Editing a minibinder against a DUF3833 domain-containing protein

The target is a DUF3833 domain-containing protein from the Erythrobacter/Porphyrobacter group.

Target sequence: MSRRALALLAPLALLPGGCVSTPDAATPIAQAETPRFDPFVFFLGPSRGEGVLDKVLSDPVAVAVESRGRIMIARHHQASWDAPDTRLLVLDQTVREEGKPPRERQWRLTEIAPGRYEGSLTDAIGPVTGRAEGNRLVLEYRMEGSFKVRQELTLSEDGTRAHNVLKVSQLGVTVAVLVEDIVRG

Starting binder sequence: MEFDLYFISPDGKRPKVKAVGILEDEDGNVFLRAIDPDTGEIVTLKIDPATQDFLRTLKRRFEREEAAAA

Predicted structure:
Amino acid sequence: MSRRALALLAPLALLPGGCVSTPDAATPIAQAETPRFDPFVFFLGPSRGEGVLDKVLSDPVAVAVESRGRIMIARHHQASWDAPDTRLLVLDQTVREEGKPPRERQWRLTEIAPGRYEGSLTDAIGPVTGRAEGNRLVLEYRMEGSFKVRQELTLSEDGTRAHNVLKVSQLGVTVAVLVEDIVRG
Amino acid sequence: MEFDLYFISPDGKRPKVKAVGILEDEDGNVFLRAIDPDTGEIVTLKIDPATQDFLRTLKRRFEREEAAAA
């Protein structure tokens, strides 16, 4: 019997679990003056994000986020004709991080002035704040454990995609980064 | 007070609720006073906790706007 029969042992897998490459869809979008990022337009209805989360002392992991947005608009009958309506965005998300069970969270955002937002997020400590400038939206909030989170979302030219760079810091040190592409629909 | 609430759905439909008040009880629960479009009667609607904070914000804003108009 030749040694070739013994050489049929299966080759080792080259991509063990926990080693992932950055998705190609993580290509940055340039900041521009237009289209203006309106989260009430972008997040209305379904959207899906895919990205890679890189935490200190951990291998990068894949993350998928399914989002479902709805809007309530209130118009006061006594408001002046040029007063903006008050808008509420409610955005429900299912977050799937590789190696963990799915988790649910909810955003609530109100526009307090043109391009200025305040609201809440599940498990956040205190308010979420947001600012839009050109095609970019910046969201900031805090989490338990002295974590600060900053998300920079940049809207594509045709308005159908957003590139999200989310950074988590603790005591001034960046401890996690998520890079994600979000597609409407 | 009087205001309209519009619900924006992904299919483009925009149902409207005519509201005539926002009430807060002793325990801090917030209720919407609305006109039933079929009967014209005023009904008091129980509102989920996530929406109650928004209604509190509306109440304070609209009361301020009404006071400024007086």

Every judgment of binding here is computed from the interface of a predicted structure, and nothing is measured.

The first mutant puts leucine in place of Phe3, a residue in the binder's first strand that only grazes the target's Arg75, His76 and His77. It ranks worse, and the starting design remains the current lead. The mutant cannot be placed reliably on the target, so contacts offer no explanation, though the aromatic ring may help support the strand.

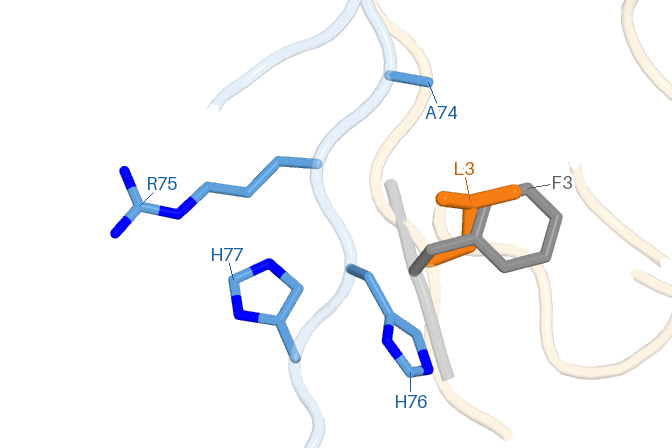
Leucine (orange) in place of binder Phe3 (gray), with target Ala74, Arg75, His76 and His77 in blue. Each close-up shows one of several predicted models, with close polar atoms joined by dashes; the text follows the consensus of the predictions, so the two can differ.

The next mutant has arginine in place of Pro15, which lies in the binder's second strand and makes no lasting contact with the target. The modelled interaction gets much stronger, and this becomes the current lead. Arg15 makes no lasting contact either, but binder Pro10 moves from target Gly45 to Arg68 and Arg70, and binder Asp48 gains a salt bridge to Arg70. Removing a rigid proline may let the nearby loop settle differently.

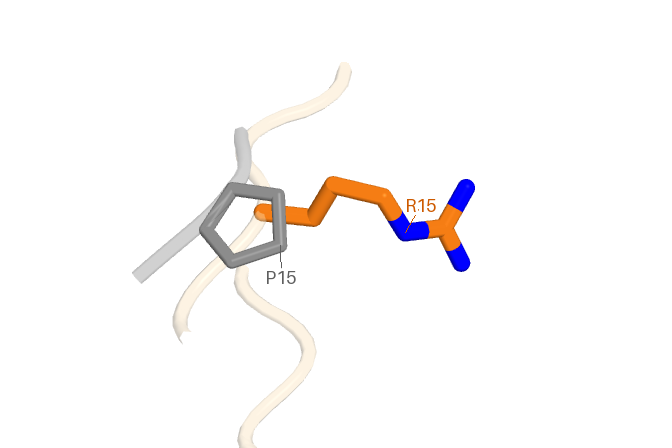
Arginine in place of binder Pro15, with no target residue close enough to show.

With Arg15 retained, methionine goes in place of Ile47, a binder loop residue with no steady partner on the target. The edit is predicted to be advantageous and joins the current lead. Met47 also lacks a partner, so its effect is probably indirect, perhaps a shift of the adjoining helix. There, binder Ala50 now rests against target Arg108, Asp53 forms a salt bridge with that arginine, and Phe54 reaches target Ile73. Binder Phe3 and Leu5 give up some packing.

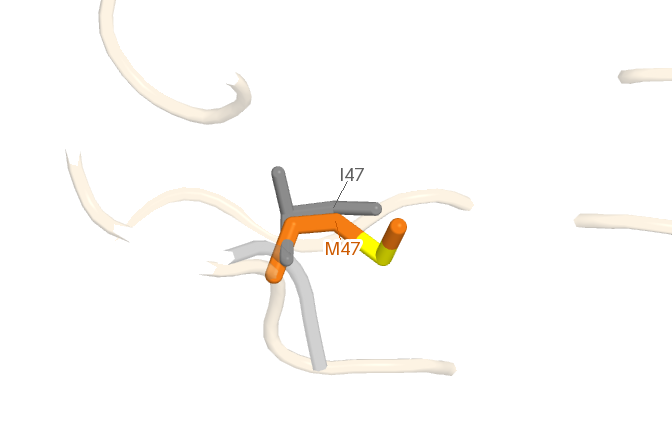
Methionine in place of binder Ile47, with no target residue near enough to draw.

Asparagine in place of Asp53 alters the binder's side of that salt bridge to target Arg108. This is predicted to weaken binding. Asn53 hardly reaches the arginine, and binder Phe54 loses target Ile73. Asparagine is about the size of aspartate but neutral, which suggests that the negative charge is what matters here.

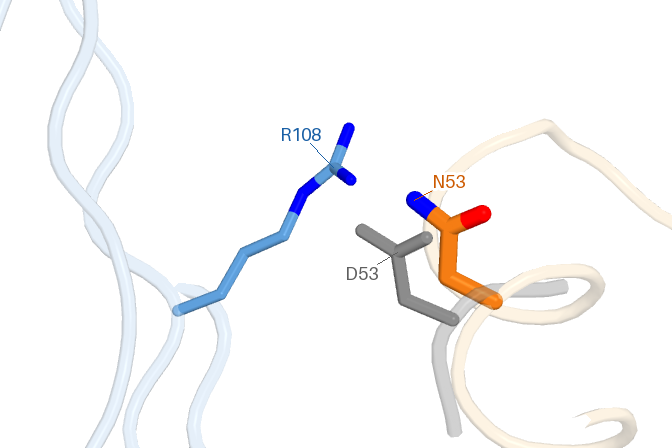
Asparagine in place of binder Asp53, beside target Arg108.

Two edits in the binder's helix come together: phenylalanine in place of Pro49, which brushes target Arg108, and lysine in place of Glu65, which hydrogen-bonds to target His76. The mutant ranks worse than the current lead. Phe49 packs against Arg108, while Lys65 leaves His76 for target Trp81. Lysine's charged amine cannot accept a hydrogen bond as glutamate does, a plausible cost, but the two edits cannot be judged separately.

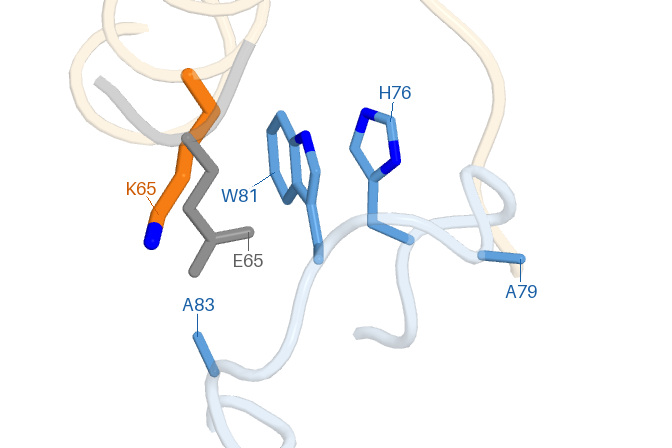
Lysine in place of binder Glu65, with target His76, Ala79, Trp81 and Ala83.

Near the binder's N-terminus, asparagine goes in place of Glu2, which holds target His77 through a backbone hydrogen bond, a side-chain hydrogen bond and packing. The edit is predicted to be tolerated, and the current lead stays as it is. Asn2 keeps the backbone bond and the packing, so the side-chain bond appears dispensable.

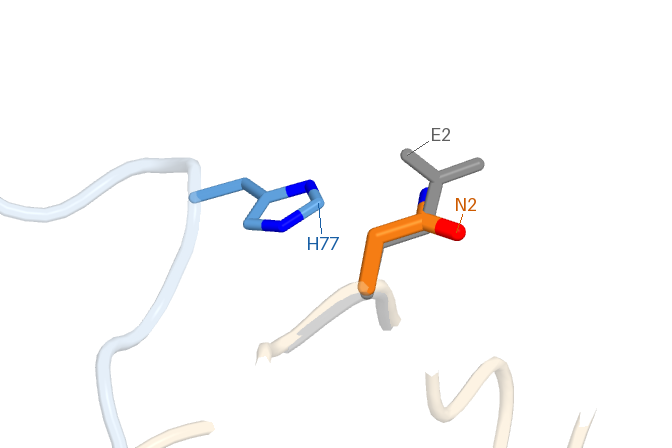
Asparagine in place of binder Glu2, next to target His77.

Another mutant combines aspartate in place of Glu2, the partner of target His77, with tryptophan in place of Phe3, which skims the target from Ala74 to His77. The pair is predicted to destabilize the complex greatly. Asp2 keeps the same contacts as Asn2, and Trp3 lies against target Arg75 and His76, but binder Glu65 and Glu66 lose their hydrogen bonds to His76. The bulky indole may displace the helix end, although a cost from aspartate cannot be excluded.

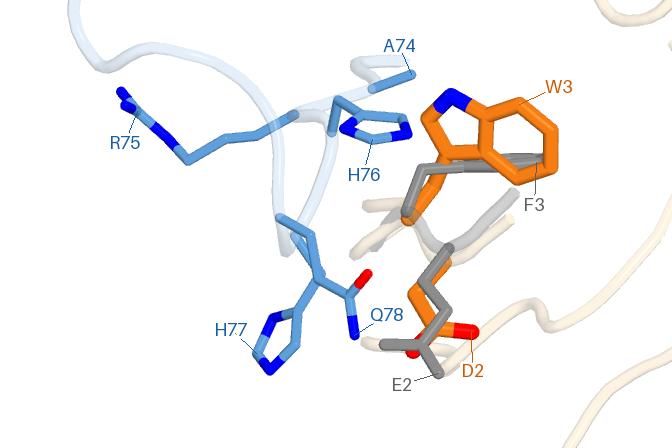
Aspartate and tryptophan in place of binder Glu2 and Phe3, along target Ala74 to Gln78.

Threonine is next tried in place of Phe54, whose ring extends from the binder's helix onto target Met72, Ile73, Ala74, Thr86, Arg87 and Leu88. The modelled interaction gets much weaker, and no dependable bound arrangement emerges. A small, polar threonine probably cannot cover this broad, largely nonpolar patch of sheet, and its branched side chain is also less suited to a helix.

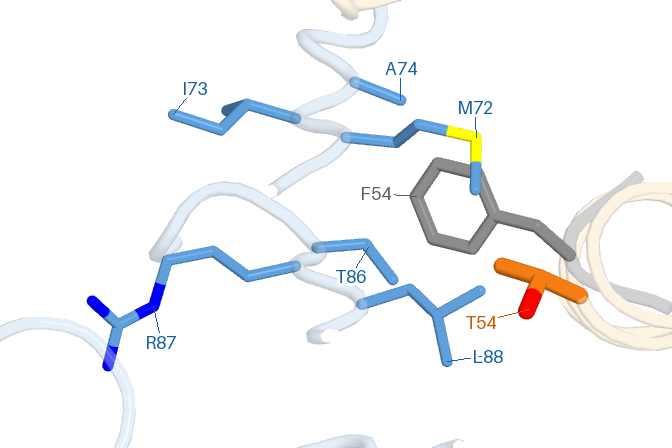
Threonine in place of binder Phe54, overlaid on the earlier design's pose, with target Met72 to Ala74 and Thr86 to Leu88.

Glycine in place of Glu2 is paired with serine in place of Asp4, in the binder's first strand. Both original residues touch and hydrogen-bond to target His77, and Asp4 also pairs with the backbone of target Arg75. The mutant ranks worse. Backbone pairing survives and Ser4 still bonds to His77, but neither new residue packs against it, and binder Glu66 lets go of target His76. The smaller residues may leave this end of the interface too loosely held.

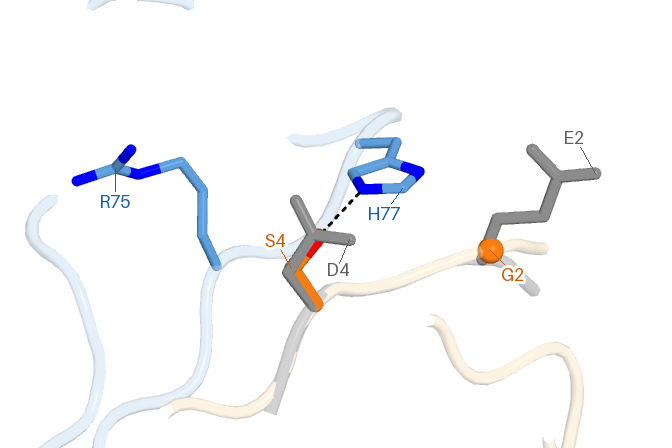
Serine in place of binder Asp4 and glycine in place of Glu2, with target Arg75 and His77.

The following mutant carries proline in place of Asp4, the partner of target Arg75 and His77, and tryptophan in place of Leu58, a helix residue resting on target Ala74 and Thr86. It is predicted to be severely damaging, and its position on the target is uncertain. Either edit could be responsible: proline lacks the amide hydrogen used in strand pairing, and tryptophan may be too large for the space leucine fills.

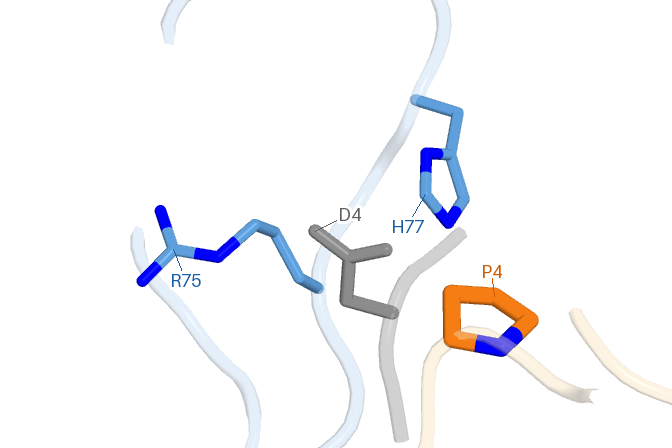
Proline in place of binder Asp4, with target Arg75 and His77.

Alanine in place of Pro49 changes the start of the binder's helix, where contact with target Arg108 is slight. The mutant ranks about level with the current lead and is not kept. Ala49 is just as marginal to the interface, suggesting that the proline ring contributes little here.

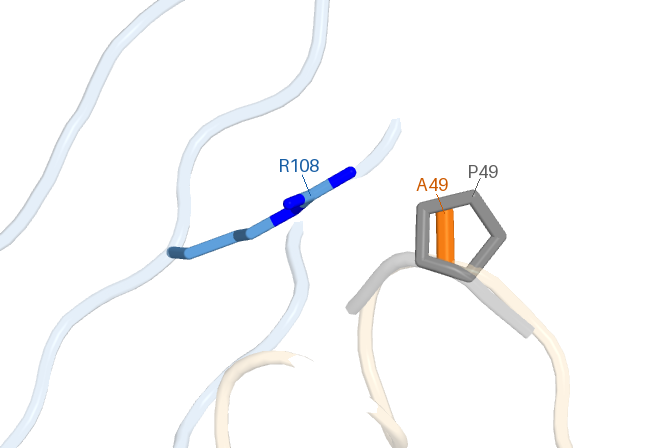
Alanine in place of binder Pro49, near target Arg108.

In the binder's first strand, isoleucine goes in place of Phe7, which leans on target Met72. Predicted binding is essentially unchanged, and Phe7 stays. Ile7 still meets Met72, while binder Pro10 gains target Gly69 and binder Phe54 loses target Ile73. A nonpolar side chain seems sufficient, with or without a ring.

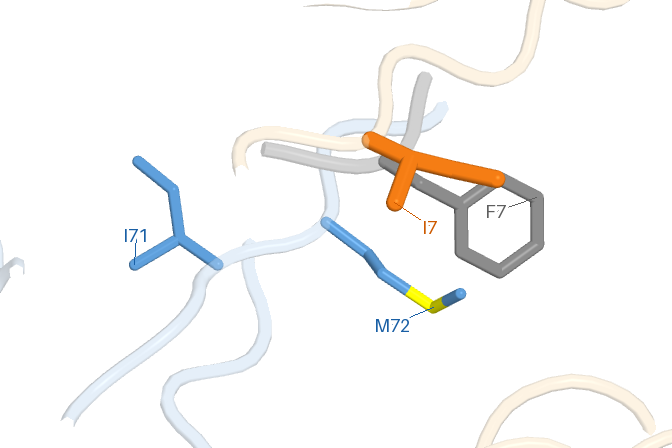
Isoleucine in place of binder Phe7, with target Ile71 and Met72.

Glutamine in place of Glu2, at target His77, comes with leucine in place of Phe62, a helix residue lying against target Ala74 and His76. Together they are predicted to weaken binding sharply. Gln2 loses its hydrogen bonds to His77, and Leu62 touches target His76 and Trp81 but no longer Ala74. Binder Glu65 and Glu66 also lose their bonds to His76. The hold on both histidines seems to loosen, though neither edit is tested alone.

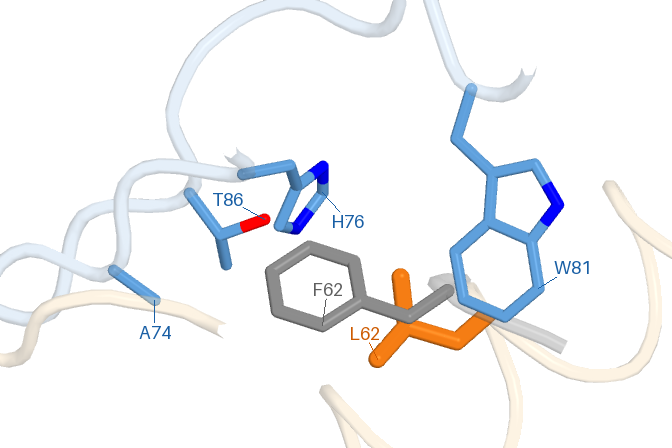
Leucine in place of binder Phe62, among target Ala74, His76, Trp81 and Thr86.

Isoleucine in place of Leu58 reshapes the binder side chain that sits on target Ala74 and Thr86. It is predicted to be tolerated but is not carried forward. Ile58 keeps Ala74 and gives up Thr86, so a similarly sized hydrophobic group over the alanine appears to be enough.

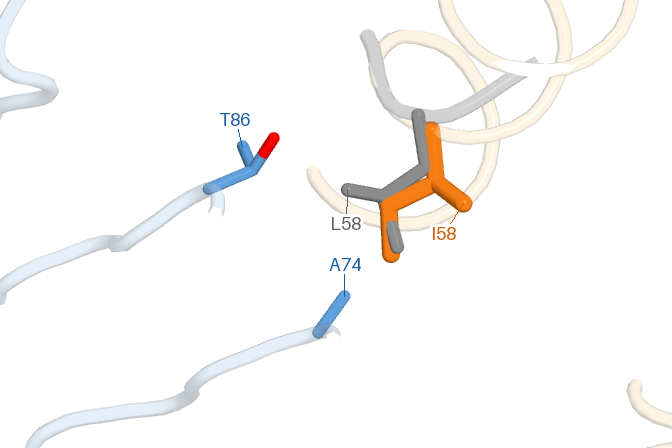
Isoleucine in place of binder Leu58, with target Ala74 and Thr86.

Also in the binder's helix, aspartate in place of Pro49, at the fringe of target Arg108, accompanies tyrosine in place of Arg61, whose hydrogen-bond partners include target Thr86. The mutant ranks about the same, leaving the current lead in place. Asp49 forms no salt bridge despite the nearby arginine, and Tyr61 lies against Thr86. That packing may make up for the lost hydrogen bonding.

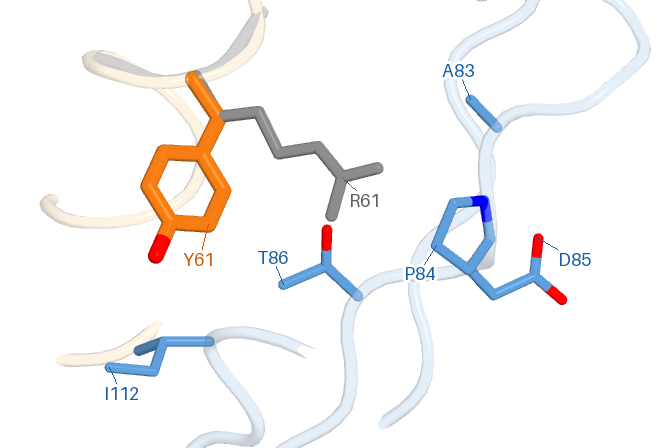
Tyrosine in place of binder Arg61, with target Ala83 to Thr86 and Ile112.

Lysine in place of Leu45, in the binder's fourth strand, is combined with isoleucine in place of Thr57, in its helix. Neither original residue touches the target consistently. The pair is predicted to stabilize the complex, and both edits enter the current lead. Ile57 packs against target Thr110, and binder Arg61 gains a hydrogen bond to the backbone of target Glu111. The larger, nonpolar isoleucine plausibly extends the helix's contact face, though Lys45, with no steady contact, could help indirectly.

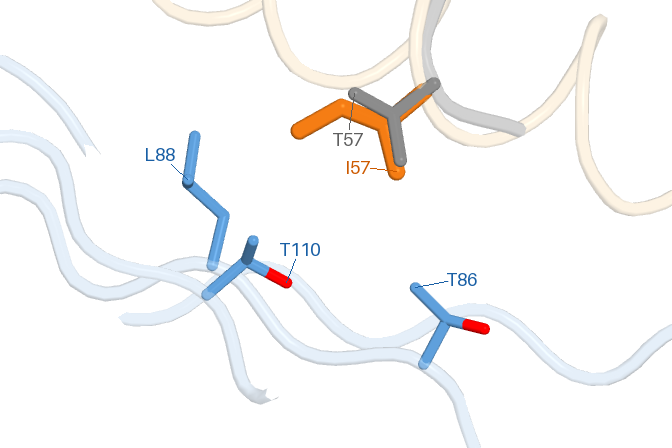
Isoleucine in place of binder Thr57, with target Thr86, Leu88 and Thr110.

On this background, aspartate goes in place of Pro10, the binder loop residue resting against target Arg68 and Arg70. The modelled interaction is about as strong as before, and the edit is not kept. Asp10 forms a salt bridge with Arg68 but leaves Arg70, and binder Ile8 loses its contact with target Ile73. The new charge pair may simply offset the lost packing.

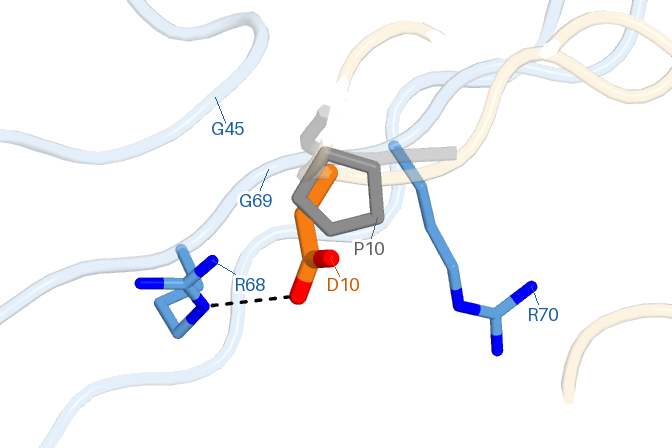
Aspartate in place of binder Pro10, with target Gly45, Arg68, Gly69 and Arg70.

The best design overall carries arginine in place of Pro15, lysine in place of Leu45, methionine in place of Ile47 and isoleucine in place of Thr57. It ranks far better than the starting design, and its interface is predicted with confidence.

Final binder sequence: MEFDLYFISPDGKRRKVKAVGILEDEDGNVFLRAIDPDTGEIVTKKMDPATQDFLRILKRRFEREEAAAA

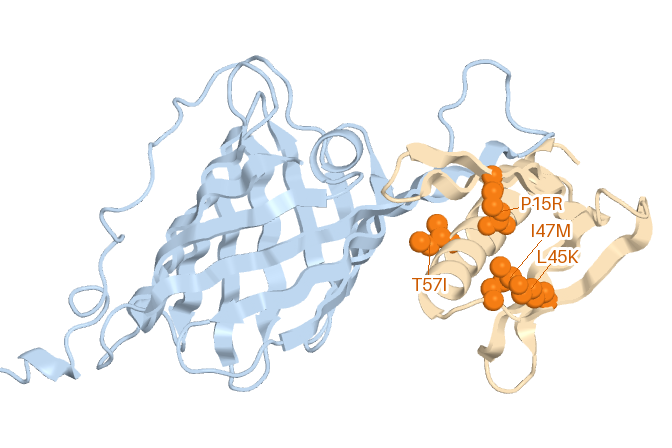
The whole final complex, with the target pale blue, the binder pale orange and the side chains that differ from the start as orange spheres.

For this target, the predictions favor a binder that pairs a strand with the target's sheet and lays a helix across the sheet's face. Binder positions 2, 4, 6 and 8 make backbone hydrogen bonds to target His77, Arg75, Ile73 and Ile71, respectively. The preferred side chains are large enough at 2 and 4 to pack against His77, and nonpolar at 7 to meet target Met72. Phenylalanine is the best residue tried at 3.

On the binder's helix, the predictions favor a hydrophobic face of Phe54, Ile57, leucine or isoleucine at 58, and Phe62, covering the target around Met72, Ala74, Leu88 and Thr110. Acidic binder residues border it, with Asp48 at target Arg70, Asp53 at target Arg108, and Glu65 and Glu66 at target His76. Binder Arg15 and Met47 appear to help from outside the interface, while positions 10, 49 and 61 allow some variation.

The edits to avoid, by these predictions, are a small polar residue at 54, loss of the charge at 53 and leucine at 3. With less certainty, since they are tried only in pairs, the same goes for proline at 4, tryptophan at 3 or 58, and edits that pull the helix end away from target His76.